# Shaping a nanobody against a PepSY domain protein

The target is a PepSY domain-containing protein from Methylobacterium.

Target sequence: MTGPIRLATITALFVAATAMPARADRAPNAEERTAIEKKLQSEGYTAWESIELEDSGVWEIDDAVGKDGKKYDLRLKSGTYEITDRKAD

Starting nanobody, numbered sequentially rather than by an antibody scheme: QVQLQESGGGLVQAGGSLRLSCVASGRDANINTVVWFRQAPGKERKFVAAITGGGTYYAESVKGRFTISRDNAKNTVHLQMNSLKPEDTAVYYCHSGSGGLRDGYWGKGTQVTVSS

The predicted pose of the binder on its target:
Amino acid sequence: MTGPIRLATITALFVAATAMPARADRAPNAEERTAIEKKLQSEGYTAWESIELEDSGVWEIDDAVGKDGKKYDLRLKSGTYEITDRKAD
Amino acid sequence: QVQLQESGGGLVQAGGSLRLSCVASGRDANINTVVWFRQAPGKERKFVAAITGGGTYYAESVKGRFTISRDNAKNTVHLQMNSLKPEDTAVYYCHSGSGGLRDGYWGKGTQVTVSS
């Protein structure tokens, strides 16, 4: 008796069929998300609400929780992901 | 797919202690980064404590009273809460992931009630 051939793990894809508003910002793709998250973790941020790329090419990180337990809004440079601005929330 | 379950909540008198657990299960479950939040009725969710690969972190209001720890063998993170105060009353949630709160996984929460 052989079990059925298991297909490669396929992450369930939820396709939102609703119309999206006209874009001003977009979410990171997988490579961008990994790099940004590593950068945030290396700087001591433990959690964040969102990561979005503005049309300007600047990354916006909302409500990043720092080492002091406080929330900050961060802006990161495209390409290098250097933190260029930090504003207390 | 990771599933998180909190436990250890309950009713306790001020000055008492509780130990919360956050158990991760499922394929590829891990607890490298776990963050505890709490939410009192009508209030925003507030950071409590985090454990990451880089260490442990605490909100100022809980430093010295709460201790977060990880048991990798059981895929469990604990939050030891000592010297509890009525203002610690909240539903406590754990989150596991790489840090993004709209990504990763949340537990269902466990109620902590501290009476005076």

Every structure and every change in binding described here is a computed prediction, not a measurement.

## The CDR3 loop

The binder's D103 forms a salt bridge with R33 on a target helix, while lying near the like-charged target E37. Is D103→E expected to enhance affinity or reduce it?

It is expected to enhance it greatly, and this variant becomes the incumbent, the design on which further replacements are made. E103 keeps the salt bridge and now also rests against target R33, although E37 is still close. The extra methylene probably gives the side chain enough reach to lie along the arginine while pairing with its charge.

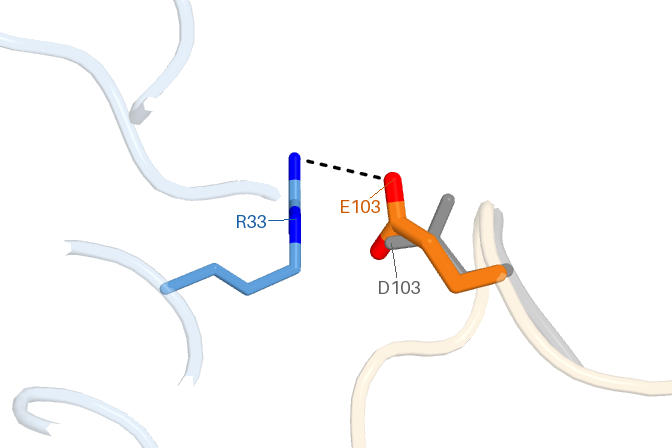
D103→E beside target R33, with the old side chain in gray, the new one in orange and the target in blue. Only one of the repeated predictions is pictured each time, with dashes for its possible hydrogen bonds; the text counts only contacts that most of the models share.

The binder's S98 makes a hydrogen bond from its backbone to Q41 on the target helix. True or false: S98→F weakens predicted binding.

True, and by a wide margin, so serine stays. The variant cannot be placed on the target with any confidence, which leaves no new contacts to inspect. One plausible reading is that a rigid aromatic ring needs more room than the helix allows.

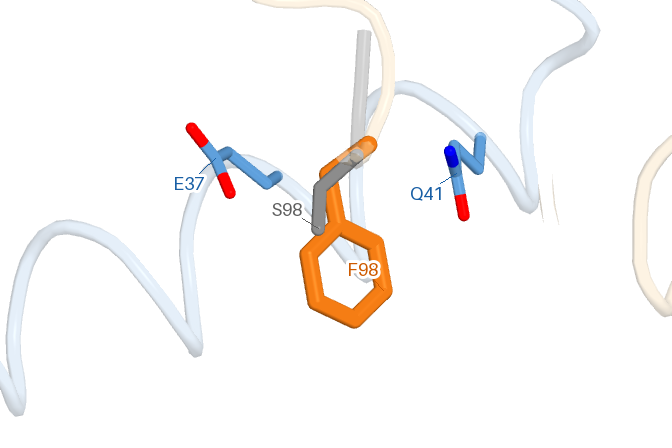
S98→F with target E37 and Q41.

In the binder, G99 is hydrogen-bonded to target W48, main chain to main chain. R102 grazes target E49 and S50, and G104 has no lasting partner. How would you classify the predicted effect of G99→Y/R102→N/G104→A on affinity: enhancing, neutral or detrimental?

Strongly detrimental, and the incumbent stands. No reliable binding mode emerges. Tyrosine at 99 is a reasonable suspect, because glycine lets two backbones approach closely, but the three replacements cannot be judged separately.

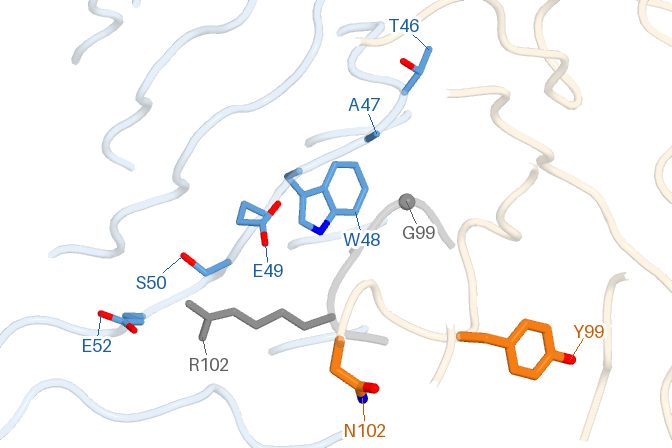
G99→Y/R102→N laid onto the earlier design's pose, with target residues including W48, E49 and S50.

The binder's L101 also bonds to the backbone of target W48, and its side chain lies against A47 and W48. Suppose it changes along with G99, the other backbone partner of W48, and R102, at the fringe of E49 and S50. Should we expect G99→N/L101→F/R102→L to raise affinity or lower it?

Expect it to fall sharply, so none of these is kept. The complex has no dependable predicted arrangement. Both residues that pair with the target strand have changed, and their larger side chains may prevent the backbones from lining up.

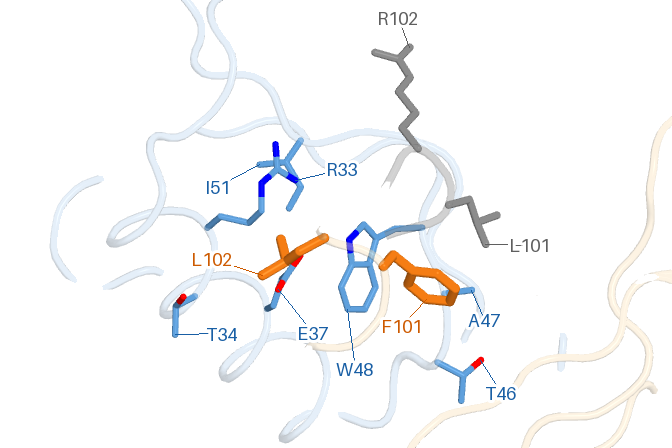
L101→F/R102→L superimposed on the earlier pose, with target residues including R33, E37, A47 and W48.

## The loops facing target Q41 to W48

The binder's T33 in CDR1 just brushes target T46, G54 in CDR2 has no regular contact, and S98 has its backbone bond to target Q41. True or false: T33→R/G54→E/S98→N makes the nanobody a weaker binder in the model.

False. It becomes a stronger predicted binder, and all three replacements enter the incumbent. The binder's new R33 hydrogen-bonds to the backbone of target T46, E54 lightly touches Q41, and N98 preserves the backbone bond to Q41. The unchanged binder V35 also settles against T46. A fuller grip around that threonine could explain the gain, though no single replacement can claim it.

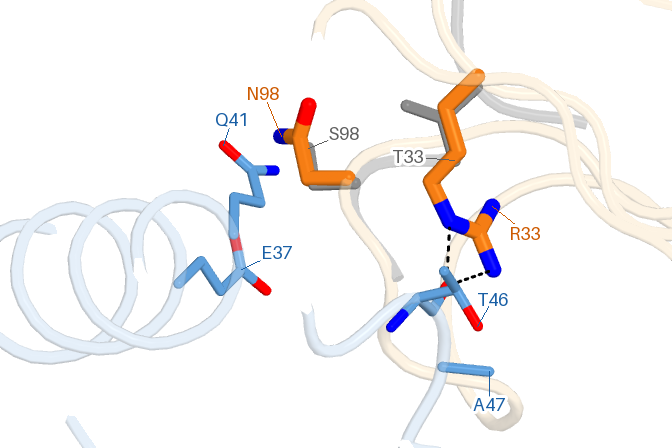
S98→N/T33→R with target E37, Q41, T46 and A47.

Target T46 now has the binder's V35 against it and T52 at its edge, while binder G99 pairs with the backbone of target W48. Is the modelled effect of V35→Q/T52→Y/G99→S enhancing, neutral or detrimental?

Heavily detrimental, so the incumbent is unchanged. With no trustworthy structure for the variant, we can only infer a cause. Glutamine and tyrosine may crowd T46, or even a small serine may disturb a loop shape that depends on glycine.

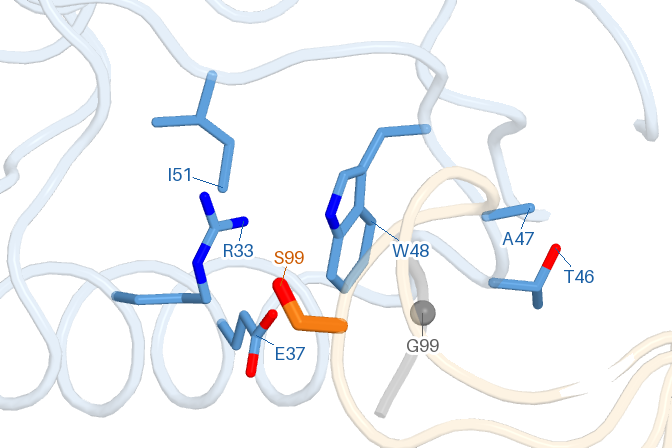
G99→S overlaid on the earlier pose, with target residues including T46, A47 and W48.

Consider the binder's L101 alone, with its side chain on target A47 and W48 and its backbone bonded to W48. Is L101→Q expected to be affinity-enhancing or affinity-reducing?

It is expected to be severely reducing, and leucine is retained. The variant finds no convincing seat on the target. Glutamine has the same backbone groups to offer, so the loss points to the side chain: leucine's nonpolar contact probably steadies the backbone pairing and shelters it from water.

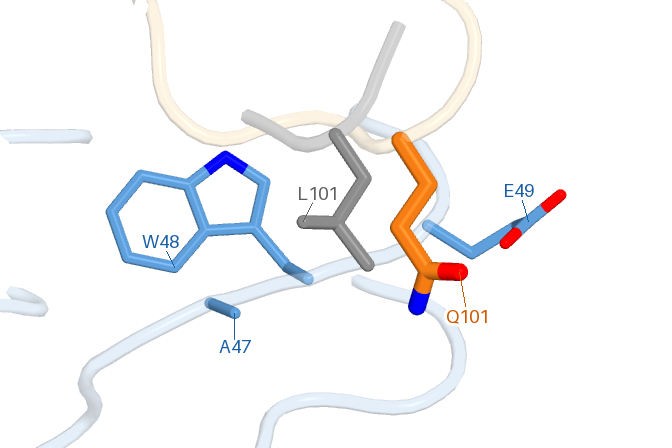
L101→Q with target A47, W48 and E49.

In the binder's CDR2, A50 sits against target T46 and T52 skims it, while L101 in CDR3 covers target A47 and W48. True or false: A50→F/T52→S/L101→F gives a weaker predicted binder.

True, much weaker, and the variant is dropped. Its position on the target is unresolved. Phenylalanine keeps both 50 and 101 nonpolar, so the trouble may be shape, particularly where a ring replaces alanine's lone methyl group. A contribution from S52 cannot be excluded.

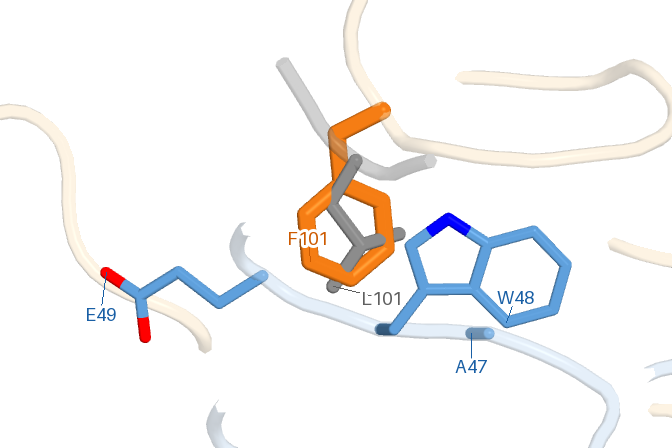
L101→F with target A47, W48 and E49.

Now take V35→G/G99→T/L101→F, which alters the binder's valine against target T46 and both of its backbone partners for target W48. Would you class the predicted effect as enhancing, neutral or detrimental?

Detrimental by a large margin, and the incumbent holds. The prediction yields no well-defined complex. Removing valine could leave a hollow, while branched threonine and bulky phenylalanine could distort CDR3. Any of these might be enough.

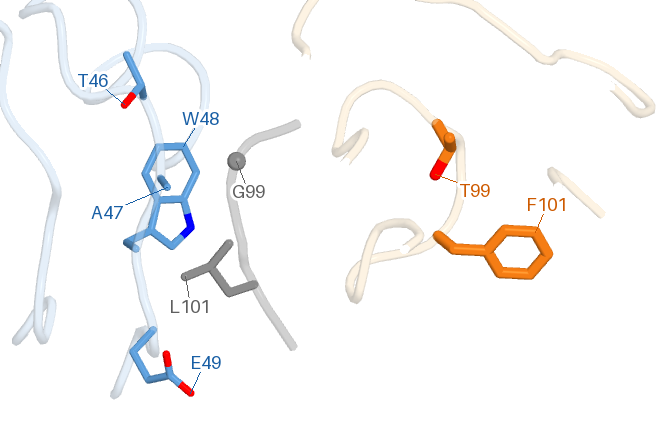
L101→F/G99→T placed on the earlier pose, with target T46, A47, W48 and E49.

The binder's Y57 in CDR2 leans on target T46 and K67, and its N98 and G99 use their backbones to bond to target Q41 and W48, respectively. Is Y57→W/N98→I/G99→S expected to increase affinity or decrease it?

A steep decrease is expected, and nothing carries forward. The binding geometry is too uncertain to read. Serine at 99 has now appeared with different companions and the same result, which casts suspicion on it without clearing tryptophan or isoleucine.

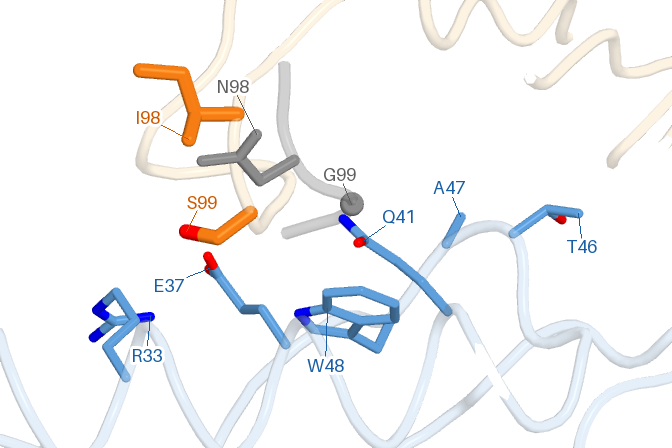
G99→S/N98→I laid over the earlier pose, with target residues including E37, Q41 and W48.

The binder's R33 bonds to the backbone of target T46, while N98 and G99 hold target Q41 and W48. True or false: R33→Y/N98→P/G99→Y loosens predicted binding.

True, drastically, so the incumbent remains. No credible placement is found. Proline restricts the backbone and lacks an amide hydrogen, and putting it beside a lost glycine plausibly reshapes CDR3. The effect of tyrosine at 33 is hidden among these changes.

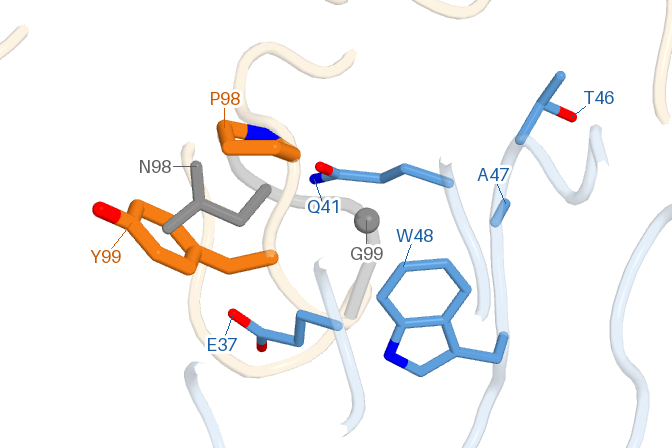
G99→Y/N98→P set onto the earlier pose, with target residues including Q41, T46 and W48.

On its own, R33→M removes the binder arginine that hydrogen-bonds to the backbone of target T46. Where does its computed effect on affinity belong: enhancing, neutral or detrimental?

Enhancing, and M33 joins the incumbent. The hydrogen bond is gone, but methionine nestles against both Q41 and T46 of the target. Polar residues have carbon surfaces too, and a flexible nonpolar chain may cover them without the cost of stripping water from a charged group.

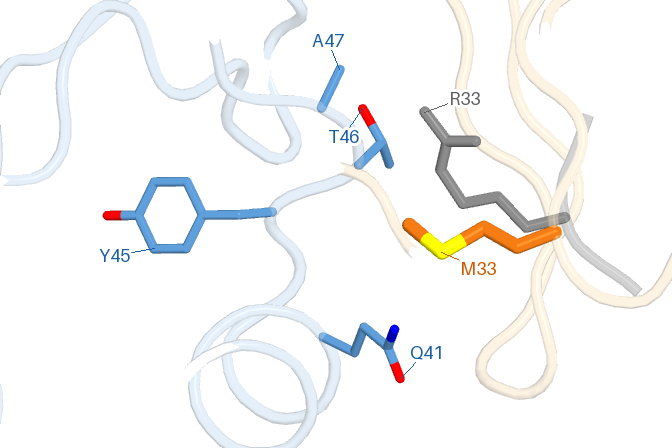
Binder R33→M with target Q41, Y45, T46 and A47.

The binder's N98 bonds through its backbone to target Q41, near the acidic target E37. Is N98→K expected to enhance affinity or reduce it?

It is expected to reduce it greatly, so asparagine stays. Lysine keeps the bond to Q41 and lies against E37 without forming a salt bridge. The binder shifts, and its E103 is no longer near the like charge of E37. These contacts look harmless and do not explain the loss, though the shift suggests that a long side chain fits here only by displacing the binder.

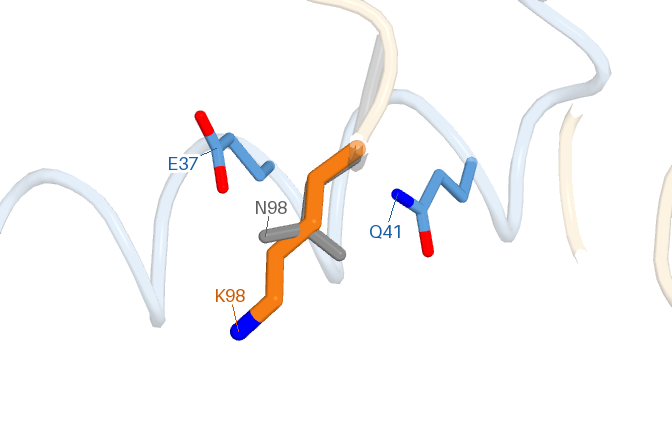
N98→K with target E37 and Q41.

## CDR2 and the edges of the interface

The small side chain of the binder's A50 rests directly on target T46. True or false: A50→Q makes predicted binding weaker.

True, far weaker, and alanine is kept. The variant has no clear docking position. Polar glutamine fares poorly alone, as nonpolar phenylalanine did in company, so size is the likeliest common problem. There may be room for little more than a methyl group.

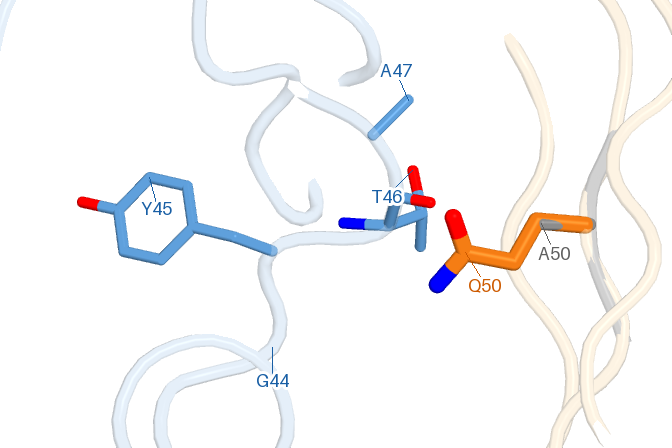
A50→Q superimposed on the earlier pose, with target G44, Y45, T46 and A47.

The binder's E54 makes only glancing contact with target Q41. Would you call the predicted effect of E54→S enhancing, neutral or detrimental?

Neutral, and the incumbent keeps E54. Serine has no persistent contact with the target, yet predicted binding barely shifts. This suggests that glutamate adds little here, and that the earlier gain owed more to the replacements that arrived with it.

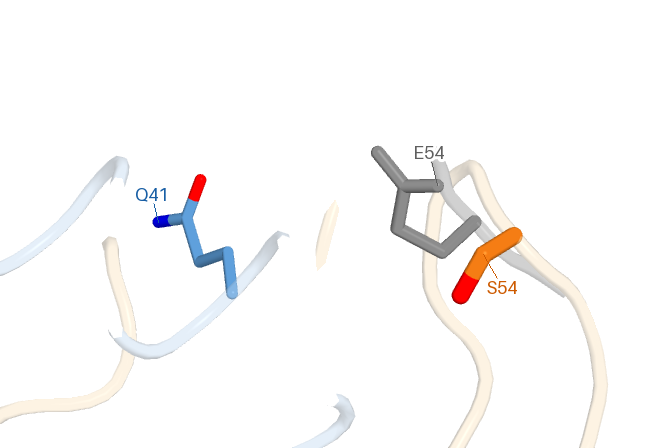
E54→S with target Q41.

Over in CDR3, the binder's R102 only skirts target E49 and S50. Should R102→Y be expected to strengthen binding or weaken it?

It is expected to weaken it, so arginine remains. Tyrosine retains just a faint contact with E49. Arginine formed a salt bridge with that glutamate in the starting design, and its positive charge may still help at a distance, even when direct contact is slight.

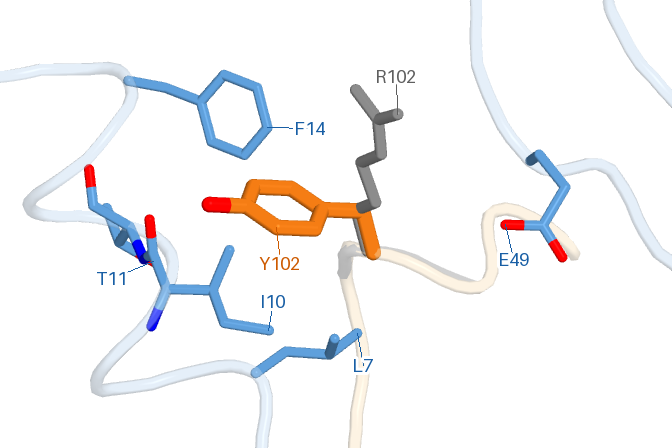
R102→Y with the old binder laid onto the new pose, showing target L7, I10, T11, F14 and E49.

In the incumbent, V35 now touches target T46 only lightly, Y57 lies against target T46 and K67, and Y58 has no consistent partner. True or false: V35→I/Y57→F/Y58→F produces a weaker binder in the prediction.

True, and the variant is set aside. I35 grazes target T46 and A47, F57 keeps the tyrosine's partners, and F58 brushes target D68 and G69. Nothing in these contacts accounts for the decline. The lost hydroxyls or the added bulk at 35 might affect how the binder supports its own loops.

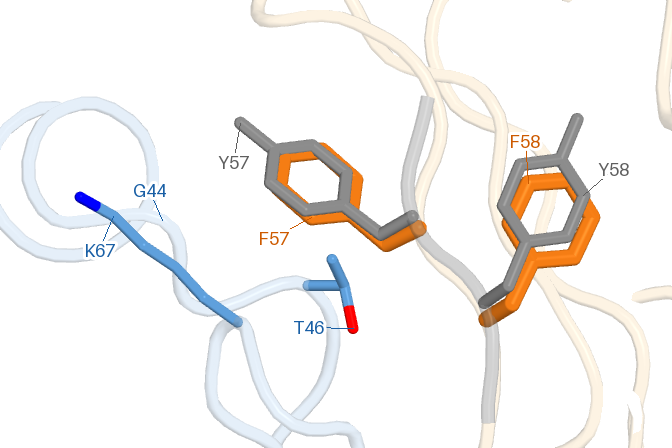
Y57→F/Y58→F with target G44, T46 and K67.

Y57→H puts a smaller ring where the binder's tyrosine meets target T46 and K67. Is the modelled effect on affinity enhancing, neutral or detrimental?

Neutral, so Y57 stays in the incumbent. Histidine still rests on T46 but gives up K67. The contact with K67 therefore seems dispensable, at least while a ring continues to cover the threonine.

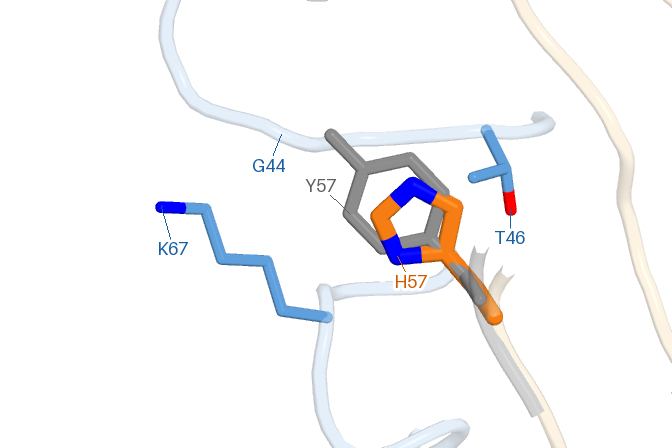
Y57→H with target G44, T46 and K67.

## The interface as a whole

The best design overall carries T33→M/G54→E/S98→N/D103→E. It is predicted to bind far better than the starting nanobody, and its interface is modelled with confidence.

Final sequence: QVQLQESGGGLVQAGGSLRLSCVASGRDANINMVVWFRQAPGKERKFVAAITGEGTYYAESVKGRFTISRDNAKNTVHLQMNSLKPEDTAVYYCHSGNGGLREGYWGKGTQVTVSS

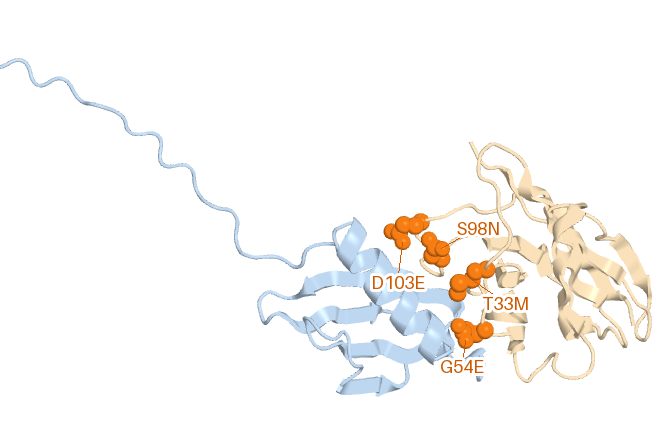
The whole final complex, with the target in pale blue, the binder in pale orange and the side chains that differ from the start as orange spheres.

What, then, does this target want from a binder? The predictions favor a CDR3 that pairs its backbone with target W48, using glycine at binder position 99 and leucine at 101. The case for leucine includes a single replacement, whereas glycine was only ever changed alongside other residues. Around target T46, they favor a flexible nonpolar methionine at binder 33, a small alanine at 50, and a ring at 57, where tyrosine and histidine do about equally well.

Facing the target helix, the preference is for a compact polar residue at binder 98, such as asparagine or serine, and for glutamate over aspartate at 103 to meet target R33. Arginine is favored over tyrosine at binder 102, while 54 appears tolerant. The binder's framework also takes part in the final model, although these positions were never varied: F47 lies on target V65 and G69, and E44 and R45 form salt bridges with target K71 and E49, respectively.

The predictions argue against long or bulky side chains at binder positions 50 and 98, against a polar replacement for L101, and against combinations that give up G99.